# Fitting a minibinder to a YdaT domain protein

A phenylalanine, surrounded by three binder side chains, stands out in the largely nonpolar site on our target, a bacterial toxin YdaT domain-containing protein.

Target sequence: MINRNQPDPADKHDQIRAAVRAWSASLDNQDVVAGIIVEEWERQGGAGLDFPDDLSRKRQKLFRWLDSDTGYARENIRQLTPAILAVLPMEFRGRLIGQDCFMTRFAAMEKEISEAKQAVMLNAPKHQLVKEVREGIEHLLNMLPGDAVVQVLSGIAAIAPGVM

Starting minibinder, 79 residues: SDPKLEFAKHLLAYFTTFSDALRELIKRGAPQYKISYVQNRGREYLIELAKLDPKSEEDAEKARQLANQFAEEMRRFLQ

Modelled complex:
Amino acid sequence: MINRNQPDPADKHDQIRAAVRAWSASLDNQDVVAGIIVEEWERQGGAGLDFPDDLSRKRQKLFRWLDSDTGYARENIRQLTPAILAVLPMEFRGRLIGQDCFMTRFAAMEKEISEAKQAVMLNAPKHQLVKEVREGIEHLLNMLPGDAVVQVLSGIAAIAPGVM
Amino acid sequence: SDPKLEFAKHLLAYFTTFSDALRELIKRGAPQYKISYVQNRGREYLIELAKLDPKSEEDAEKARQLANQFAEEMRRFLQ
Repeated sequence: MINRNQPDPADKHDQIRAAVRAWSASLDNQDVVAGIIVEEWERQGGAGLDFPDDLSRKRQKLFRWLDSDTGYARENIRQLTPAILAVLPMEFRGRLIGQDCFMTRFAAMEKEISEAKQAVMLNAPKHQLVKEVREGIEHLLNMLPGDAVVQVLSGIAAIAPGVM
Repeated sequence: SDPKLEFAKHLLAYFTTFSDALRELIKRGAPQYKISYVQNRGREYLIELAKLDPKSEEDAEKARQLANQFAEEMRRFLQ
């Protein structure tokens, strides 16, 4: 649980279920997905979750927990979450790991803004300041809703032309 | 002085306001709808800034006004 807003723990459980179900649907094989998750759980030193040796039974147990709203199921999936995140292919991580992507993009934007501020404070040449601001725009666009990108890319050409 | 430089300076002020507002909301553990509000308003201000001609002294002044308006809006929002 990465509880940045302290909102609803059930949202995290639903997100994990959706991601794992999307992954298993892409392979048309829940057994393979369950096997990979349980293997990683054991590799990480996981204990206290009683997984049977049989792959079909591992799958049944995992997907019952994913689909259940009980506190017991939610706690078991919470314990499995580091293993799930470690093996989940990137294309199925979308909304589930969106907050980690958000913080990475935010940190990159902060770095570029800090560099532009330093250029101003150090009386950097004009072309360096304009370059830093353009780079900042590119990182900021990653923080904005997607439909803004087309309009702003047209404006970037006007704001920081390549002849600078 | 140089309108492109003044325009870039005001764009930097806009960026600073956007980043500071998000940082404050993250620090507070704010709910997603507040983060989305800042992202959407930031988008709207950037779209308006992108319409301006950075070679124009008049548009550099409009950029200053937009950056100041965004800063004041974020200050009120974050009270």

That phenylalanine is the target's Phe106, and it meets Leu22, Arg23 and Ile26 on the binder's first helix. This helix supplies most of the starting interface, while the second reaches the target's Phe102 and the stretch from Met143 to Val152.

All structures and outcomes here come from computation, not laboratory measurement. Each candidate makes one mutation in the binder and is compared with the best design so far.

## 1. L12Y

Leu12, on the binder's first helix, rests against the target's Ala116. How would binding shift if the binder took on L12Y?

Prediction: It would likely weaken sharply. The candidate has no reliably modelled position on the target. A spot that suits leucine may be too tight for a rigid phenol ring, and Leu12 stays.

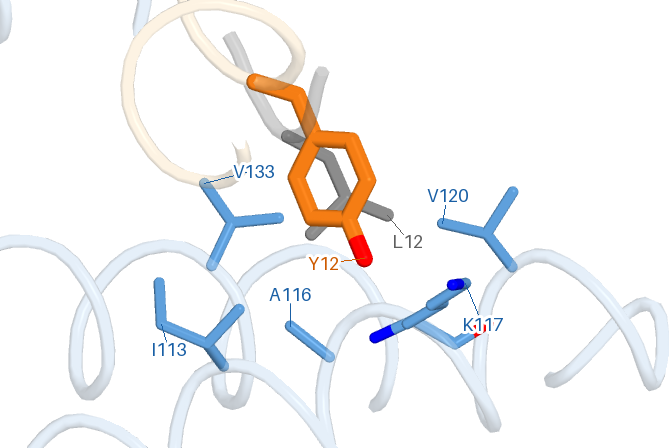
L12Y is shown with the old side chain in gray, the new one in orange, and target residues Ile113, Ala116, Lys117, Val120 and Val133 in blue. In every panel, a dashed line is a polar contact in that particular model; the text follows the consensus of the predictions, so the two can differ.

## 2. P54I

Pro54 lies in a binder loop and touches the target's Ile159. Is P54I harmful or helpful to the complex?

Prediction: Neither; it is roughly neutral. Isoleucine also touches Ile159, although the binder's Leu5 loses contact with the target's Lys126. One nonpolar side chain seems to serve as well as the other, and proline is retained.

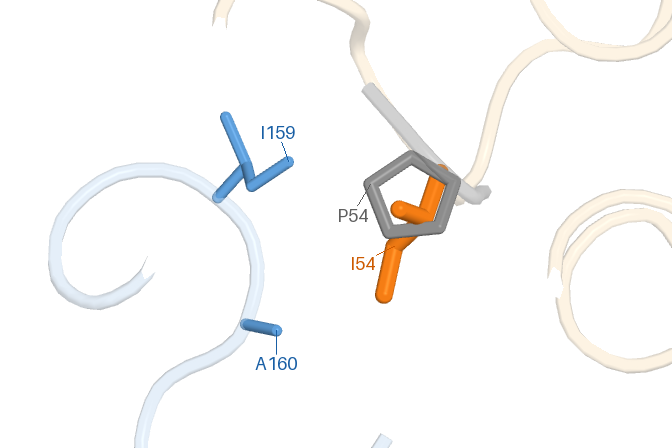
P54I is shown beside target residues Ile159 and Ala160, with the old binder laid onto the new pose.

## 3. A30G

Ala30, another binder loop residue, makes no consistent contact with the target. Does A30G help or hurt?

Prediction: Neither. Glycine also stays clear of the target, which may explain the result. The second helix gains contacts with the target's Pro145, Ala148 and Val152, but without evident benefit, so the mutation is set aside.

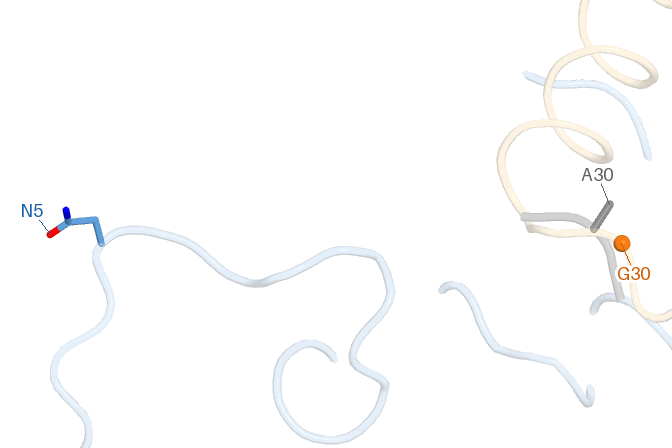
A30G is shown with the target's Asn5.

## 4. S19L

Ser19, on the binder's first helix, hydrogen-bonds to the target's Glu110. Is the S19L candidate expected to be a poorer binder than the best design so far?

Prediction: Yes, a far poorer one. No dependable complex emerges. Leucine's side chain cannot make the hydrogen bond and probably pushes nonpolar bulk against a charged group. Serine remains.

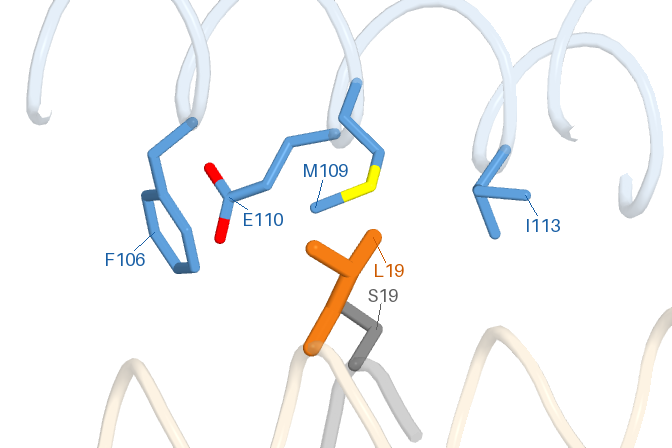
S19L is shown among target residues Phe106, Met109, Glu110 and Ile113.

## 5. F15Y

The binder's Phe15 lies midway along the first helix, against the target's Ile113, Val133, Gly136, Ile137 and Leu140. How does F15Y change predicted affinity?

Prediction: It probably leaves it about unchanged. Tyrosine hydrogen-bonds to the target backbone at Met109 and Gly136, and trades packing against Val133 for Met109. The new bonds may only repay the cost of taking a hydroxyl out of water. The mutation is not adopted.

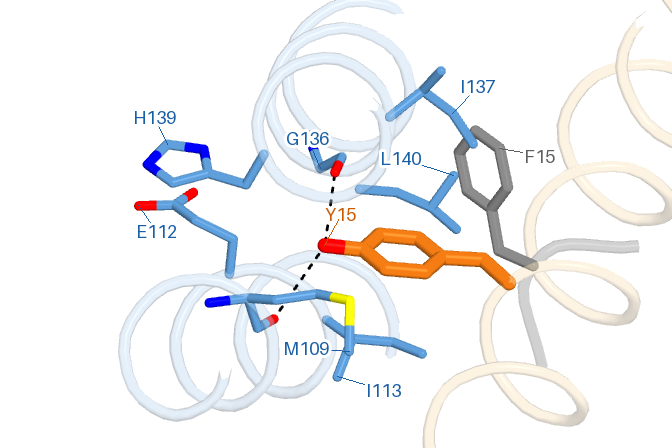
F15Y is shown with target residues including Met109, Ile113, Gly136, Ile137 and Leu140.

## 6. Q39M

Gln39, on the binder's second helix, hydrogen-bonds to the backbone of the target's Met143. What effect should we expect Q39M to have on affinity?

Prediction: Computed affinity decreases steeply, and the binder's placement becomes uncertain. Methionine is similar in length but lacks the amide, suggesting that the hydrogen bond matters more than filling the space. Gln39 is kept.

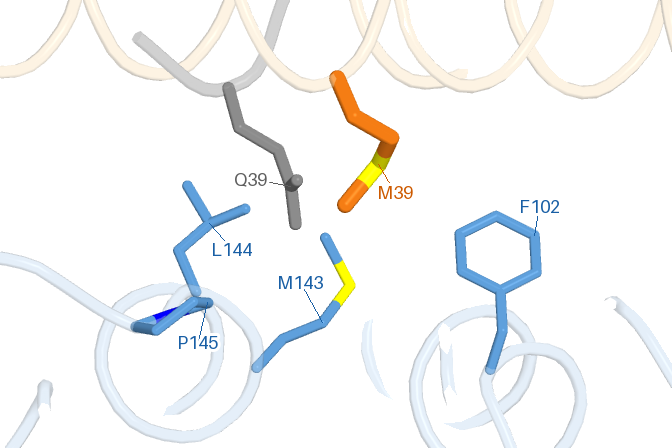
Q39M is shown near target residues Phe102, Met143, Leu144 and Pro145.

## 7. Q32L

Gln32, early in the binder's second helix, has no regular partner on the target. How would binding shift with Q32L?

Prediction: It would probably not shift. Leucine meets the target's Leu85 and Ala86, and its backbone hydrogen-bonds to that of Ala86. These contacts lie outside the main site and apparently add little, so glutamine stays.

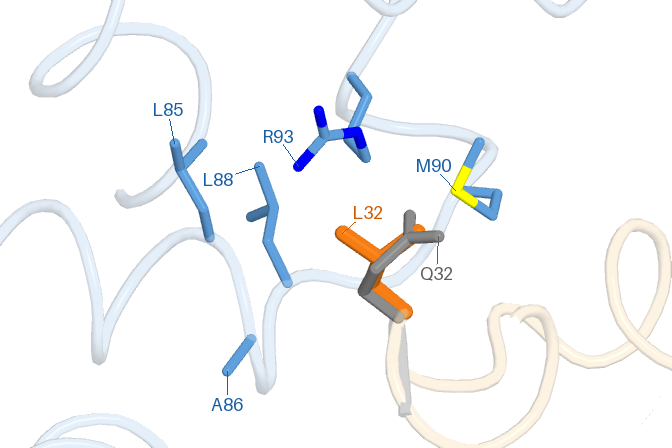
Q32L is shown with target residues Leu85, Ala86, Leu88, Met90 and Arg93, with the old binder laid onto the new pose.

## 8. F18M

Phe18, on the binder's first helix, nestles among the target's Met109, Leu140, Met143 and Leu144. Is F18M harmful or helpful to the complex?

Prediction: Harmful. The modelled arrangement is too uncertain to assign new contacts. A flexible methionine probably fills this nonpolar patch less well than a broad, flat ring, and Phe18 is retained.

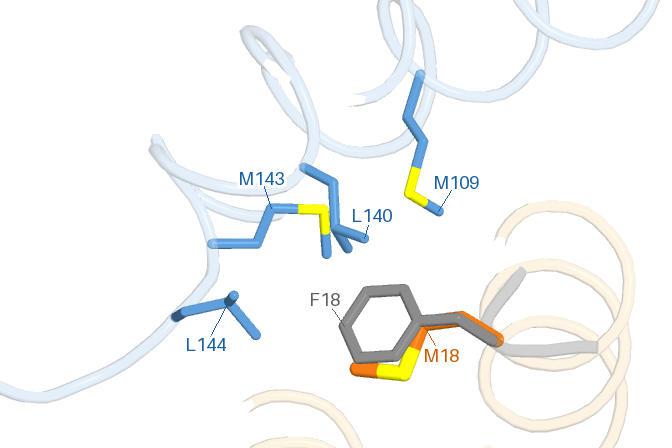
F18M is shown among target residues Met109, Leu140, Met143 and Leu144.

## 9. I26V

Ile26, near the end of the binder's first helix, touches the target's Phe102, Met103 and Phe106. Does I26V help or hurt?

Prediction: It hurts greatly, leaving no convincing bound structure. Valine is only one carbon smaller, so this cluster seems to require a close fit. Isoleucine stays.

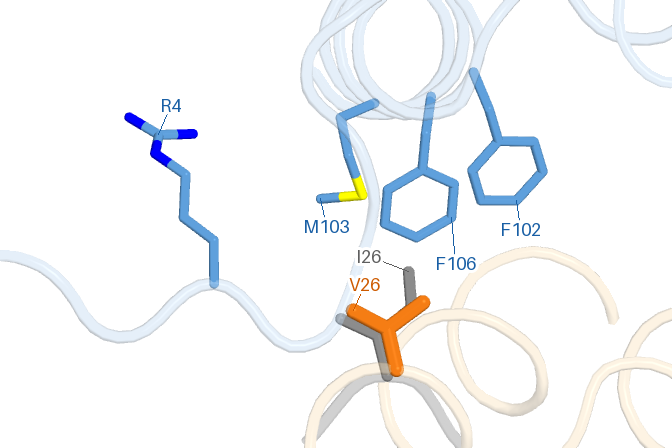
I26V is shown with target residues Arg4, Phe102, Met103 and Phe106.

## 10. K51T

Lys51, on the binder's second helix, only grazes the target's Gln151. Is the K51T candidate expected to be a poorer binder than the best design so far?

Prediction: No, a roughly equivalent one. Threonine makes no lasting contact, and the lysine presumably contributes little to begin with. The mutation is not carried forward.

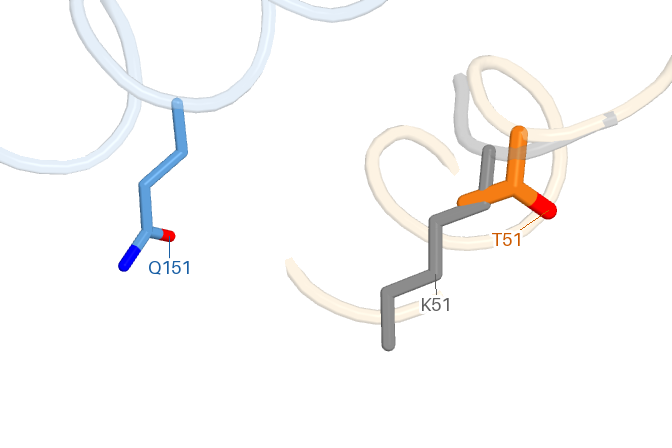
K51T is shown beside the target's Gln151.

## 11. I26W

The binder's Ile26 still sits against the target's Phe102, Met103 and Phe106. How does I26W, which puts a large aromatic side chain there, change predicted affinity?

Prediction: It probably lowers it a great deal. The binder cannot be placed with confidence. Tryptophan may overcrowd a space that valine underfills, which points to a need for the shape of isoleucine. Ile26 remains.

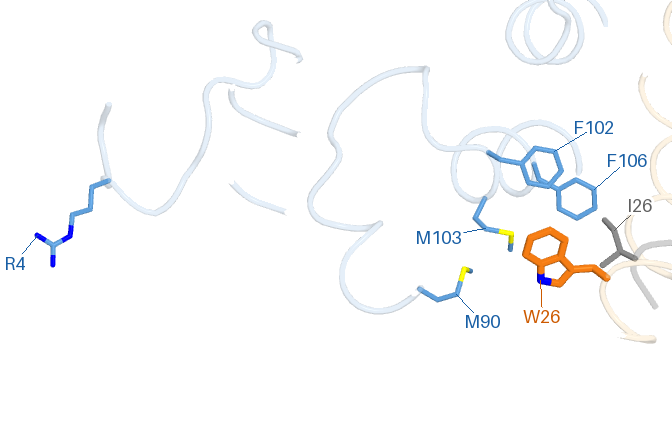
I26W is shown with target residues Arg4, Met90, Phe102, Met103 and Phe106.

## 12. R43M

Arg43, on the binder's second helix, lies along the target's Leu144, Pro145 and Ala148 and forms a salt bridge with Asp147. What effect should we expect R43M to have on affinity?

Prediction: Computed affinity decreases, with no trustworthy pose to inspect. Methionine keeps much of arginine's bulk without the charge pairing that may compensate for it. The mutation is dropped.

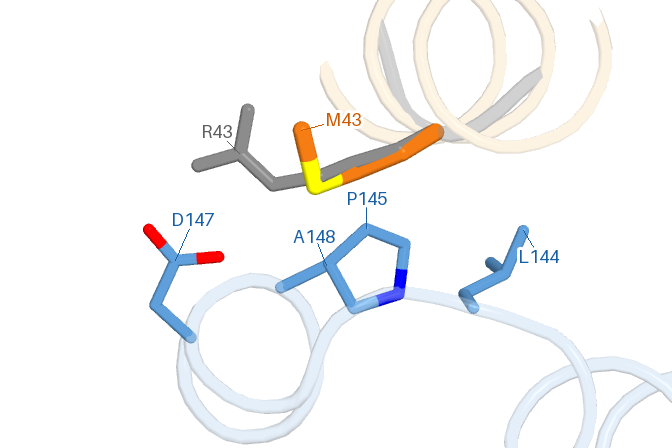
R43M is shown near target residues Leu144, Pro145, Asp147 and Ala148, with the candidate laid onto the earlier design's pose.

## 13. R43G

The binder's Arg43 still pairs with the target's Asp147 and touches Leu144, Pro145 and Ala148. How would binding shift if R43G removed the side chain?

Prediction: It would probably strengthen, and this becomes the best design so far. Glycine only brushes Leu144 and Ala148, but the binder's Ile47 now meets Ala148 and its Ala50 meets the target's Val152. The binder's Leu5 and Phe7 lose their contacts with the target's Lys126 and Ile159, respectively. Removing bulk may let the second helix settle closer, a benefit methionine would not offer.

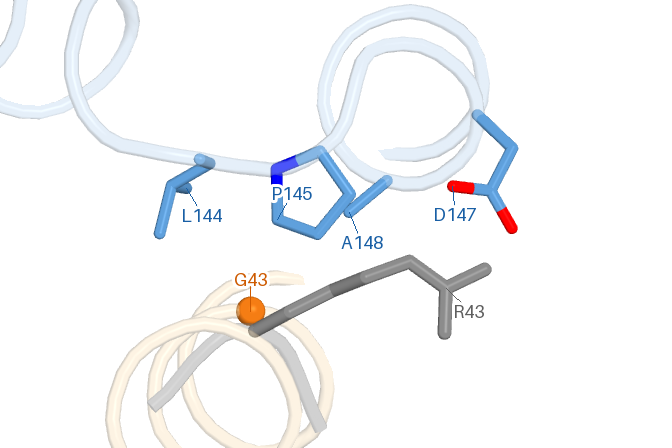
R43G is shown near target residues Leu144, Pro145, Asp147 and Ala148.

## 14. K4E

Lys4, early in the binder's first helix, touches the target's Met164 in the starting design but has no stable contact once R43G is present. Is K4E harmful or helpful to the complex?

Prediction: Helpful, so K4E joins R43G in the best design so far. Glutamate lies against the target's Lys126 and forms a salt bridge with it, and the binder's Leu5 regains contact with that lysine. The likely reason is that an opposite charge replaces a like one.

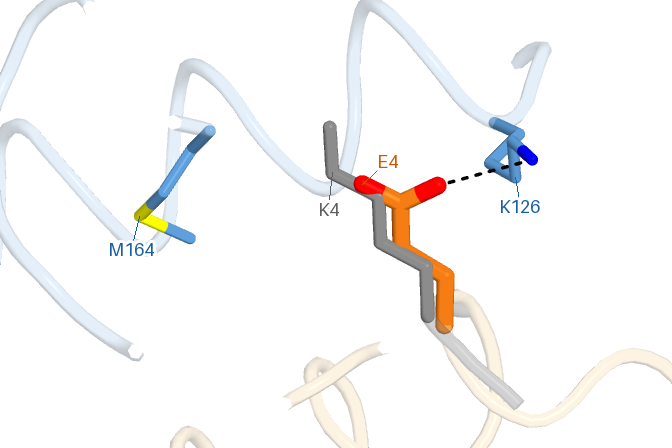
K4E is shown with target residues Lys126 and Met164, with the old binder laid onto the new pose.

## 15. F15A

In the K4E+R43G design, the binder's Phe15 touches the target's Ile113, Gly136 and Leu140. Does F15A help or hurt?

Prediction: It helps greatly, and the mutation is kept. Alanine touches only Ile113. Elsewhere, the binder's Leu46 gains the target's Leu141, while its Ala8 loses the target's Leu129. These contacts alone do not explain so large a gain. Possibly a ring here, whether phenylalanine or tyrosine, holds the two proteins slightly apart.

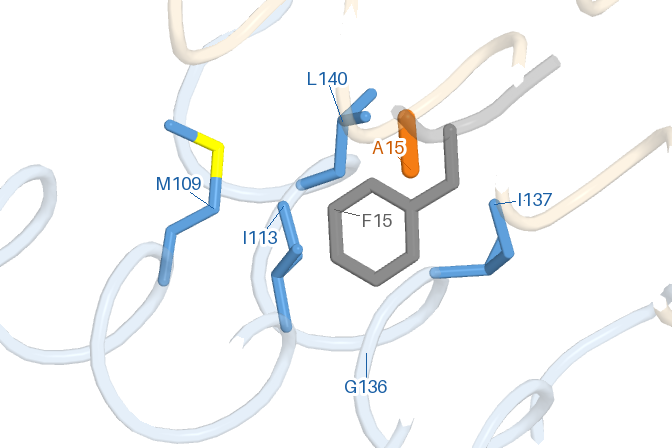
F15A is shown among target residues Met109, Ile113, Gly136, Ile137 and Leu140.

## What the predictions favor

The best design overall is K4E+F15A+R43G. It ranks far above the start, and its interface is modelled with confidence.

Final sequence: SDPELEFAKHLLAYATTFSDALRELIKRGAPQYKISYVQNRGGEYLIELAKLDPKSEEDAEKARQLANQFAEEMRRFLQ

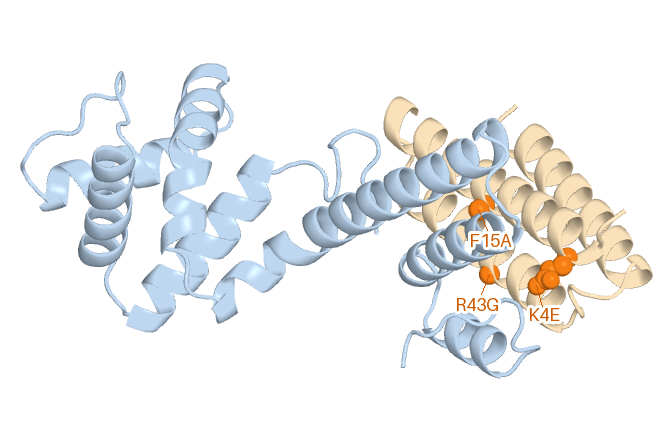
The whole final complex is shown with the target in pale blue, the binder in pale orange, and the side chains that differ from the start as orange spheres.

The predictions favor closely fitted nonpolar side chains along the binder's first helix. Leu12 meets the target's Ala116 and Lys117, Phe18 sits among its Met109, Leu140, Met143 and Leu144, and Ile26 fits its Phe102, Met103 and Phe106. The binder's Leu11, Tyr14, Leu22, Leu46, Ile47 and Ala50 extend this surface, though no candidate tests them.

Polar partners are favored at particular points: glutamate at binder position 4, joining Asp2 at the target's Lys126, and glutamine at 39 for the target's Met143 backbone. Serine is strongly preferred to leucine at 19. Its hydrogen bond is absent from the final model, where the binder's Arg23 still pairs with the target's Glu110, so its small size may be what counts.

The changes to avoid are tyrosine at binder position 12, leucine at 19, valine or tryptophan at 26, and methionine at 18, 39 or 43. The mutations tried at 30, 32, 51 and 54 make little difference. At 15 and 43, the predictions favor leaving room, with alanine and glycine outranking larger residues that touch more of the target.